# Substitutions in a minibinder against adenylosuccinate synthetase

Target, from a bacterial adenylosuccinate synthetase: MWFYAVVARYSAMIGGIDRWALMKMDVLDGFETIKVCVAYECDGERIDSVPASISKFARCKPVYEEFKGWNCSTREATSFEELPVQAQKYVRWIEELTRVPVSILSVGPNRTHTIVLDV

Starting binder, 81 residues: ELFTPEEFKELLASEKLLETVNRHKVVFAVFWGYEITVSGDSVQVEPVPGFDPEEVRETREEVEEFAEAMLRLIEEWRERQ

In silico complex, binder last:
């Protein structure tokens, strides 16, 4: 359900990713509080990366940061600027956490709900 | 549920989206357990580490089907350019 920025940041670093496409952002429209996984807690310690050891990772729990939701529909937006301000801040926060720009947003199931920020 | 196959095809009908994925290495964050990476003429599906697969509605096979459909649509778009 929640975005895993700690995994996304690792994937971007290893894979040389240029852009995110954030899909079905409208799923978040009804939440008063949105969570993002920013780290793991393993054996009582916080780590800001994905452990290489499978057995260690099995002992880890996600650490969430909370973000105030927008509590309104995003489906009417046809551009980034038409999104609720809080939704715009969420997208920018994902970019900060992952260090990769978001180029594509989906706020619904139809092609009219696809917002392309840049090409 | 993230997308039905029909919904995914509608998403991929966006010419700007197709142009973006043709120019860049784009990762589709398909929330809840999978990332779809589109780069050039390849598409890869990777599970998100530490995410419980049983909490994801889509199976790996369903996500891979969507990724293959995406690649085909990109290739068809490319041929029309």
């Amino acid at each position: 359900m929640w975005f895993y920025a700690v995994v996304a940041r690792y994937s971007a670093m290893i894979g040389g990713i240029d852009r995110w496409a954030l899909m079905k952002m409208d799923v978040l429209d009804g939440f008063e509080t949105i969570k993002v996984c920013v780290a793991y807690e393993c054996d009582g310690e916080r780590i800001d990366s994905v452990p290489a050891s499978i057995s260690k990772f099995a002992r880890c729990k996600p650490v969430y940061e909370e973000f105030k939701g927008w509590n309104c529909s995003t489906r009417e937006a046809t551009s980034f600027e038409e999104l609720p301000v809080q939704a715009q801040k969420y997208v920018r926060w994902i970019e900060e956490l992952t260090r990769v720009p978001v180029s594509i947003l989906s706020v619904g199931p139809n092609r009219t709900h696809t917002i392309v920020l840049d090409v | 549920e993230l997308f039905t196959p029909e919904e995914f095809k509608e998403l991929l009908a966006s010419e700007k989206l197709l142009e973006t994925v043709n120019r860049h290495k784009v990762v589709f964050a398909v929330f809840w357990g999978y990332e779809i990476t589109v780069s050039g003429d390849s598409v890869q599906v990777e599970p998100v580490p530490g995410f419980d697969p049983e909490e994801v509605r889509e199976t790996r096979e369903e996500v891979e089907e969507f990724a293959e459909a995406m690649l085909r649509l990109i290739e068809e778009w490319r041929e029309r350019q």

The site spans three regions of the target. The binder's first strand pairs with the target strand at Arg19 and Ala21. Its first two helices lie against target Met23, Ile104 and Pro109 to Val119, while its second strand and nearby loops meet target Met1 to Ser11. All structures and binding outcomes here come from computation, and none has been measured.

## Ala13Gly

Ala13Gly leaves predicted binding about level with the starting design, which is retained. Binder Ala13, in the first helix, rests against target Arg111, whereas glycine only grazes it. The methyl group appears dispensable, although new contacts elsewhere, including binder Glu55 with target Met1 and Trp2, could mask a small cost.

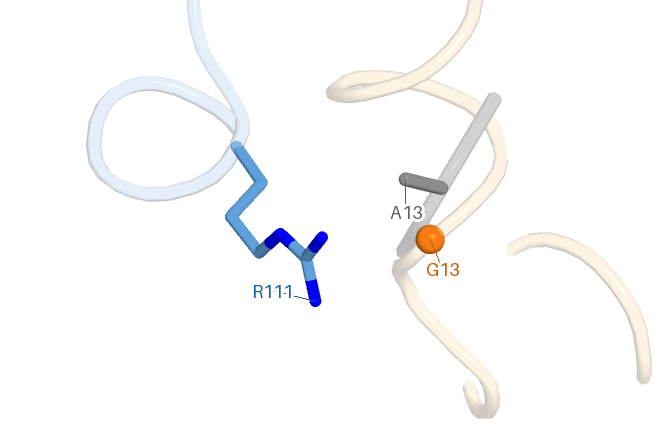
Ala13Gly beside target Arg111, with the old side chain in gray, the new in orange and target residues in blue. These views use one predicted model apiece and draw its polar contacts as dashes; only those that persist from model to model count as bonds in the text.

## Leu17Ile/Glu19Ile

With Leu17Ile/Glu19Ile, binding is expected to fall sharply, and the pair is dropped. In the binder's second helix, Leu17 lies against target Ile104 and Thr114, and Glu19 against target Val119. The variant cannot be placed reliably, so contacts offer no explanation. Two β-branched residues may strain the helix, but neither is tested alone.

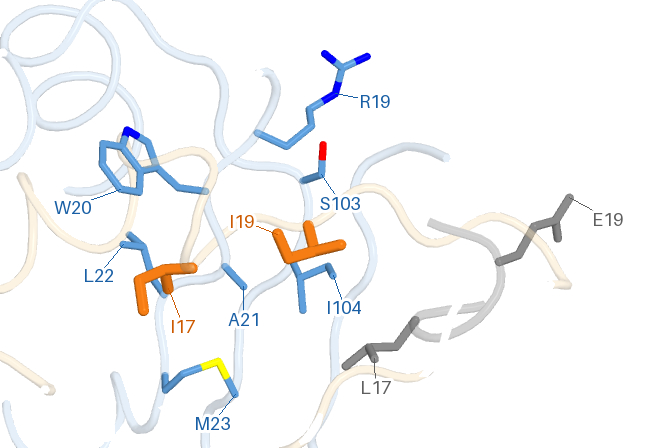
Leu17Ile/Glu19Ile superposed on the earlier design's pose, near target Arg19 to Met23, Ser103 and Ile104.

## Glu35Tyr

Glu35Tyr is predicted to benefit binding and becomes the best design so far. On the binder's second strand, Glu35 hydrogen-bonds to target Ser11, while tyrosine instead packs against target Ala8. Covering this nonpolar part of the target helix plausibly outweighs losing both that bond and one from the binder's Pro49 backbone to target Tyr40.

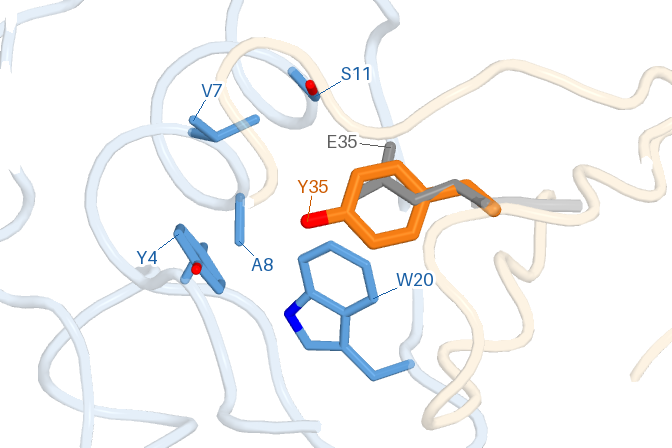
Glu35Tyr with target Tyr4, Val7, Ala8, Ser11 and Trp20.

## Thr20Asp

Carrying Thr20Asp, the binder is predicted to bind more weakly than the best design so far, so threonine stays. Binder Thr20, in the second helix, packs against target Ile104. Aspartate trades this for a hydrogen bond to target Ser103, and binder Glu19 loses touch with target Val119. A charge beside hydrophobic surface may cost more in desolvation than the bond returns.

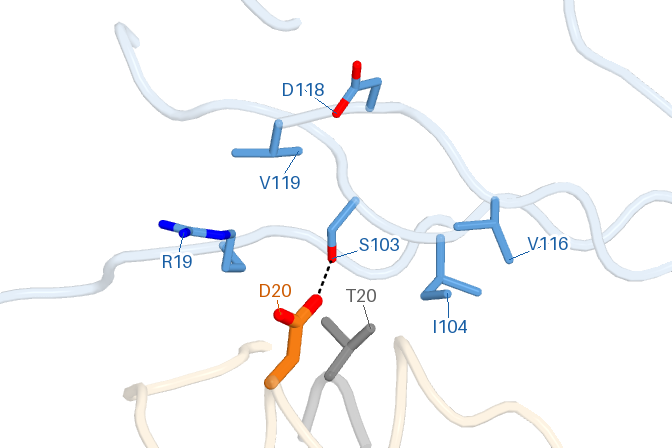
Thr20Asp with target Ser103, Ile104, Val116 and Val119.

## Lys16Arg/His24Tyr

Lys16Arg/His24Tyr is expected to make binding neither stronger nor weaker and is not adopted. Binder Arg16 keeps the lysine's contact with target Val116 and adds a hydrogen bond to its backbone. In the binder loop, Tyr24 preserves the histidine's contacts with target Arg19 and Val119, while also touching target Asp18 and hydrogen-bonding to Arg19. These added bonds may merely replace bonds to water.

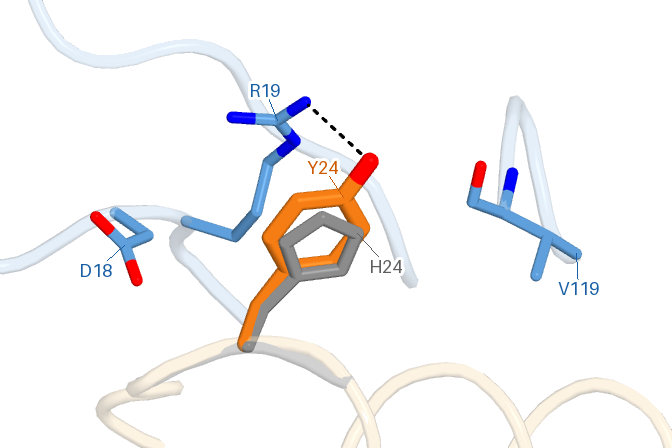
His24Tyr with target Asp18, Arg19 and Val119.

## Val27Tyr

Predicted binding deteriorates severely after Val27Tyr, which is discarded. Binder Val27 sits in the paired strand, with its backbone bonded to target Arg19 and Ala21 and its side chain against target Ile17 and Trp20. No dependable pose emerges for tyrosine. The ring is likely too large for this space and may force the strands apart.

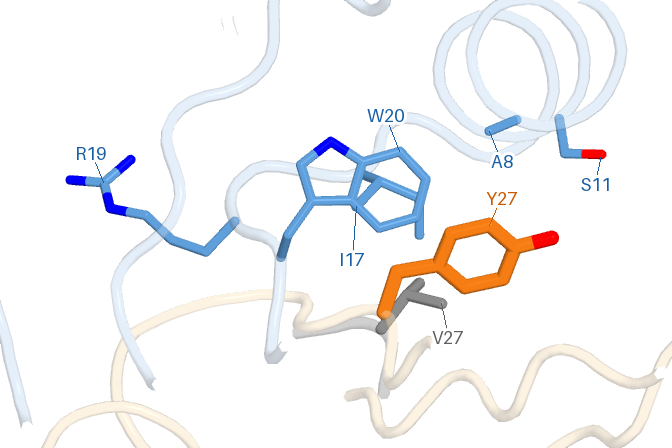
Val27Tyr with target Ala8, Ser11, Ile17, Arg19 and Trp20.

## Leu17Arg/Phe31Leu

Leu17Arg/Phe31Leu ranks far below the best design so far in predicted binding and is set aside. Binder Leu17 covers target Ile104 and Thr114, while the loop residue Phe31 meets target Met1, Lys24 and Leu28. The variant's placement is uncertain. A charge at the hydrophobic position 17 is a plausible cause, though the loss of the ring may also contribute.

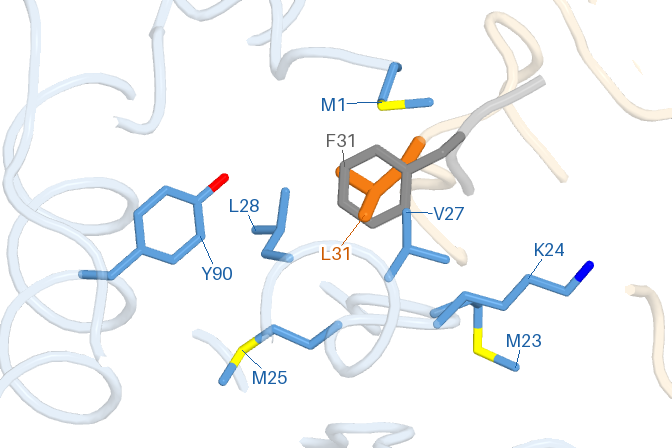
Phe31Leu with target Met1, Met23, Lys24, Val27 and Leu28.

## Glu7Asp/Ala13Ile

Once Glu7Asp/Ala13Ile is introduced, binding is expected to decrease, so neither substitution is kept. Both positions in the binder's first helix retain their partners, 7 with target Pro109 and 13 with target Arg111. Binder Phe31 loses target Met1, but the contacts otherwise explain little. Both new residues favor helices less than those they replace, which may matter.

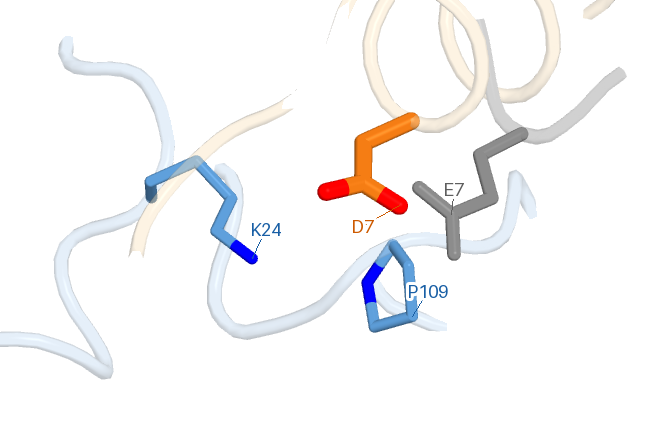
Glu7Asp with target Lys24 and Pro109.

## Glu10Asp

Glu10Asp is neutral for predicted binding and is not carried forward. Binder Glu10, in the first helix, touches target Asn110 and forms a salt bridge with target Arg111. Aspartate keeps the bridge and trades the Asn110 contact for packing and a backbone hydrogen bond at Arg111, which binder Ala13 no longer touches. Either acid appears to serve.

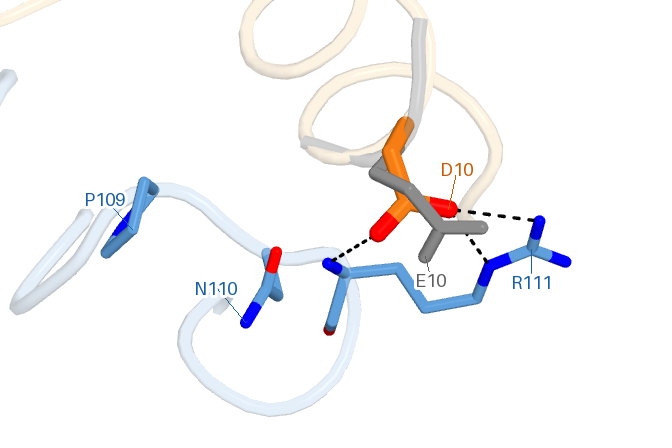
Glu10Asp with target Pro109, Asn110 and Arg111.

## Ala13Val/Tyr35Leu

The Ala13Val/Tyr35Leu variant is predicted to be a weaker binder than the best design so far and is dropped. It alters the binder residues facing target Arg111 and Ala8, and its pose is unresolved. A branched residue in the helix and a missing aromatic ring on the strand are both possible causes.

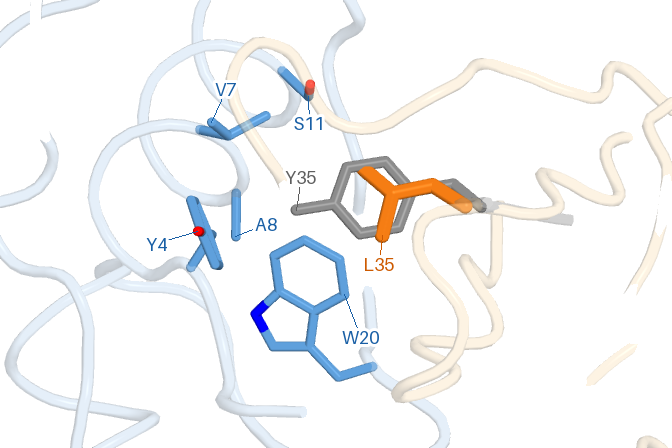
Tyr35Leu with target Tyr4, Val7, Ala8, Ser11 and Trp20.

## Thr20Ile/Tyr35Leu

There is reason to expect weaker binding from Thr20Ile/Tyr35Leu, and it is not retained. Binder Ile20 extends the threonine's contact with target Ile104 to Ser103, Val116 and Val119. Binder Leu35, however, gives up target Ala8 and only brushes Val7 and Ser11. The loss at 35 may outweigh the broader packing at 20, although neither effect is isolated.

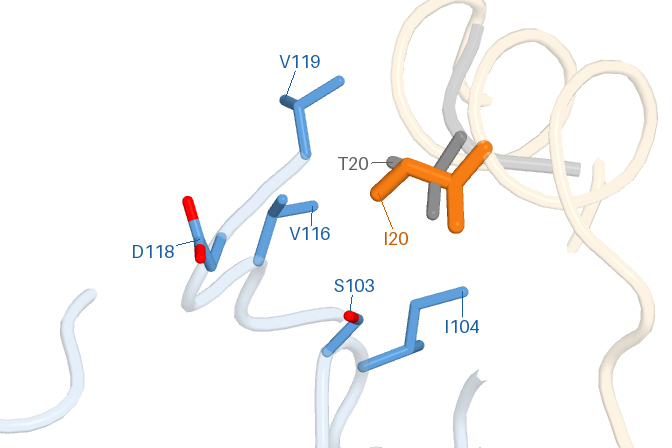
Thr20Ile with target Ser103, Ile104, Val116, Asp118 and Val119.

## Tyr35Val/Glu55Gly

Modelled binding declines after Tyr35Val/Glu55Gly, so the best design so far stands. Binder Tyr35 packs against target Ala8, while the loop residue Glu55 only skims target Met1, Trp2 and Tyr4. The variant has no reliable pose. Its decline fits a preference for the ring at 35, though glycine could also loosen the loop.

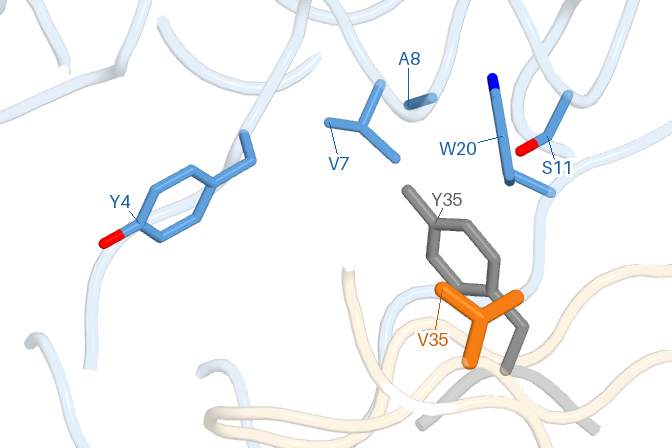
Tyr35Val with target Tyr4, Val7, Ala8, Ser11 and Trp20.

## Glu7Asp/Phe51Tyr

Glu7Asp/Phe51Tyr leaves predicted binding essentially unchanged and is not adopted. Binder Asp7 still meets target Pro109. In the binder loop, Phe51 packs against target Tyr4, whereas tyrosine makes only glancing contact with target Met1 and Tyr4. Both substitutions may be harmless, or their effects may cancel.

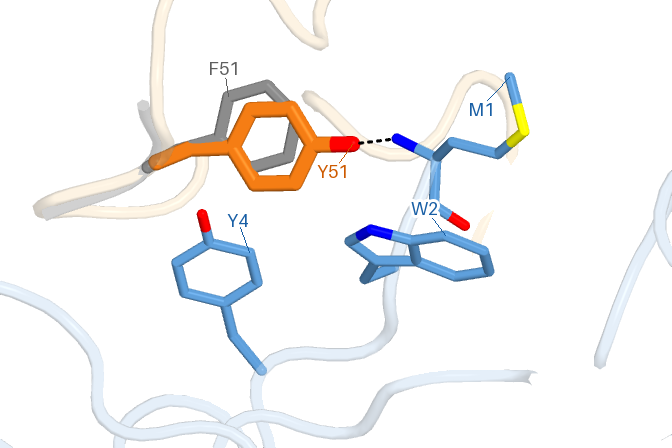
Phe51Tyr with target Met1, Trp2 and Tyr4.

## Val27Ser/Phe31Pro

With Val27Ser/Phe31Pro, binding is expected to increase, making this the best design so far. Binder Ser27 preserves the strand pairing and the contacts with target Ile17 and Trp20. Binder Pro31 keeps target Lys24 and exchanges Met1 and Leu28 for Met23, while binder Thr20 gains a hydrogen bond to the backbone of target Asp118. Serine may fit the tight space easily and proline may stiffen the loop, but the credit cannot be divided.

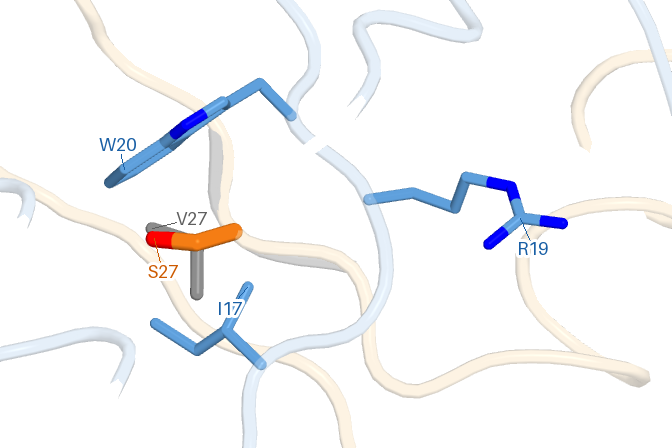
Val27Ser with target Ile17, Arg19 and Trp20.

## Glu7Gly/Glu19Ile

Glu7Gly/Glu19Ile is predicted to be highly detrimental and is discarded. The two binder glutamates contact target Pro109 and Val119, respectively, and without them no trustworthy pose is found. Glycine and isoleucine could each destabilize a helix. Glu19Ile has now appeared in two steep declines, but always with another substitution.

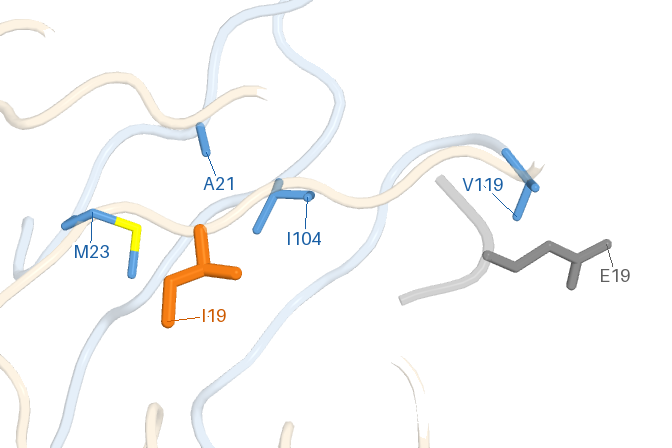
Glu19Ile superposed on the earlier design's pose, with target Ala21, Met23, Ile104 and Val119.

## Phe8Ala/Phe51Tyr

Carrying Phe8Ala/Phe51Tyr, the binder is predicted to bind much more strongly, and it becomes the best design so far. Position 8, in the binder's first helix, has no stable target contact before or after. Binder Phe51 has none at this stage either, but Tyr51 packs against target Met1 and Tyr4 and hydrogen-bonds to the backbone of Met1 and Trp2.

Binder Ala29, Trp32 and Pro49 gain contacts with target Phe3, Met1 and Tyr40, respectively, while contacts with target Thr114 and Val119 recede. Since Phe51Tyr gives no predicted gain alongside Glu7Asp, its engagement here may depend on Ala8 or the previously adopted pair changing how the binder sits.

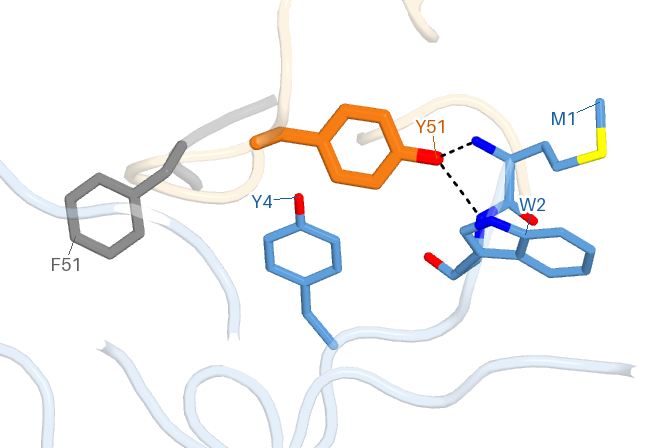
Phe51Tyr with target Met1, Trp2 and Tyr4, with the earlier binder superposed on the variant's pose.

## Glu1Trp/Leu17Arg

Glu1Trp/Leu17Arg is expected to make binding far weaker and is not kept. Binder Trp1 reaches target Lys24 and Pro109, where glutamate has no lasting contact, but binder Glu7 loses its salt bridge to Lys24. Binder Arg17 leaves target Ile104 for Thr114, Val116 and a hydrogen bond to the Arg111 backbone. Binder Ala29 and Pro31 also lose target Phe3 and Met23. The new contacts seem poor substitutes for those displaced, though either substitution could be responsible.

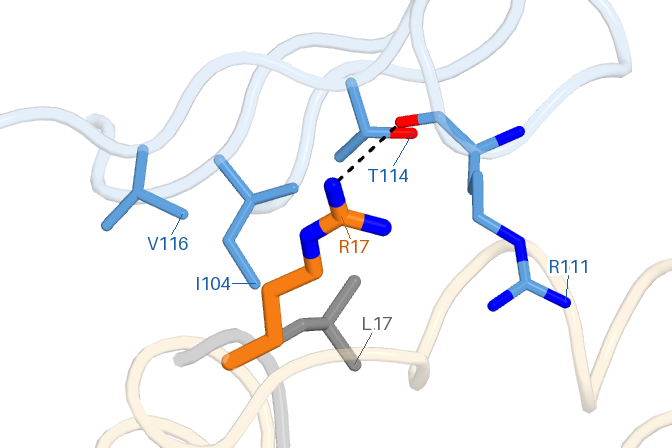
Leu17Arg with target Ile104, Arg111, Thr114 and Val116.

## The resulting design

The best design overall carries Phe8Ala/Val27Ser/Phe31Pro/Glu35Tyr/Phe51Tyr. Its interface is modelled with confidence, and its predicted binding is far better than at the start.

Final binder: ELFTPEEAKELLASEKLLETVNRHKVSFAVPWGYYITVSGDSVQVEPVPGYDPEEVRETREEVEEFAEAMLRLIEEWRERQ

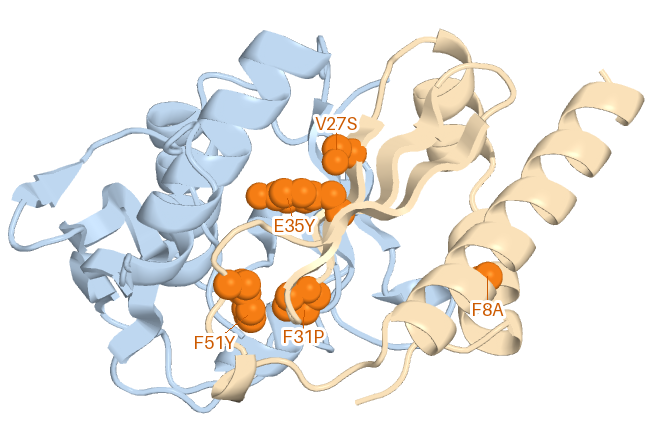
The final complex, with the target in pale blue, the binder in pale orange and side chains that differ from the start as orange spheres.

## What the target wants from a binder

The predictions favor an interface built on backbone pairing between binder residues 25 to 29 and target Asp18 to Met23, with a small side chain at binder position 27. Around this strand, binder Phe3, Leu11, Phe28 and Pro31 cover target Met23, while Leu17 and Thr20 cover target Ile104. Acids at binder positions 7 and 10 complement target Lys24 and Arg111.

Tyrosine is favored at binder position 35, where it ultimately packs against target Val7, Ala8 and Trp20. Tyrosine at 51, in the design that also has Ala8, offers a ring and hydrogen bonds to the start of the target chain.

The clearest things to avoid are a bulky ring at binder position 27 and aspartate at 20. On evidence from paired substitutions only, the predictions also disfavor replacing Leu17 or Tyr35, isoleucine at 19 and β-branched residues at 13. Added hydrogen bonds alone do not reliably improve predicted binding, particularly when they displace hydrophobic packing.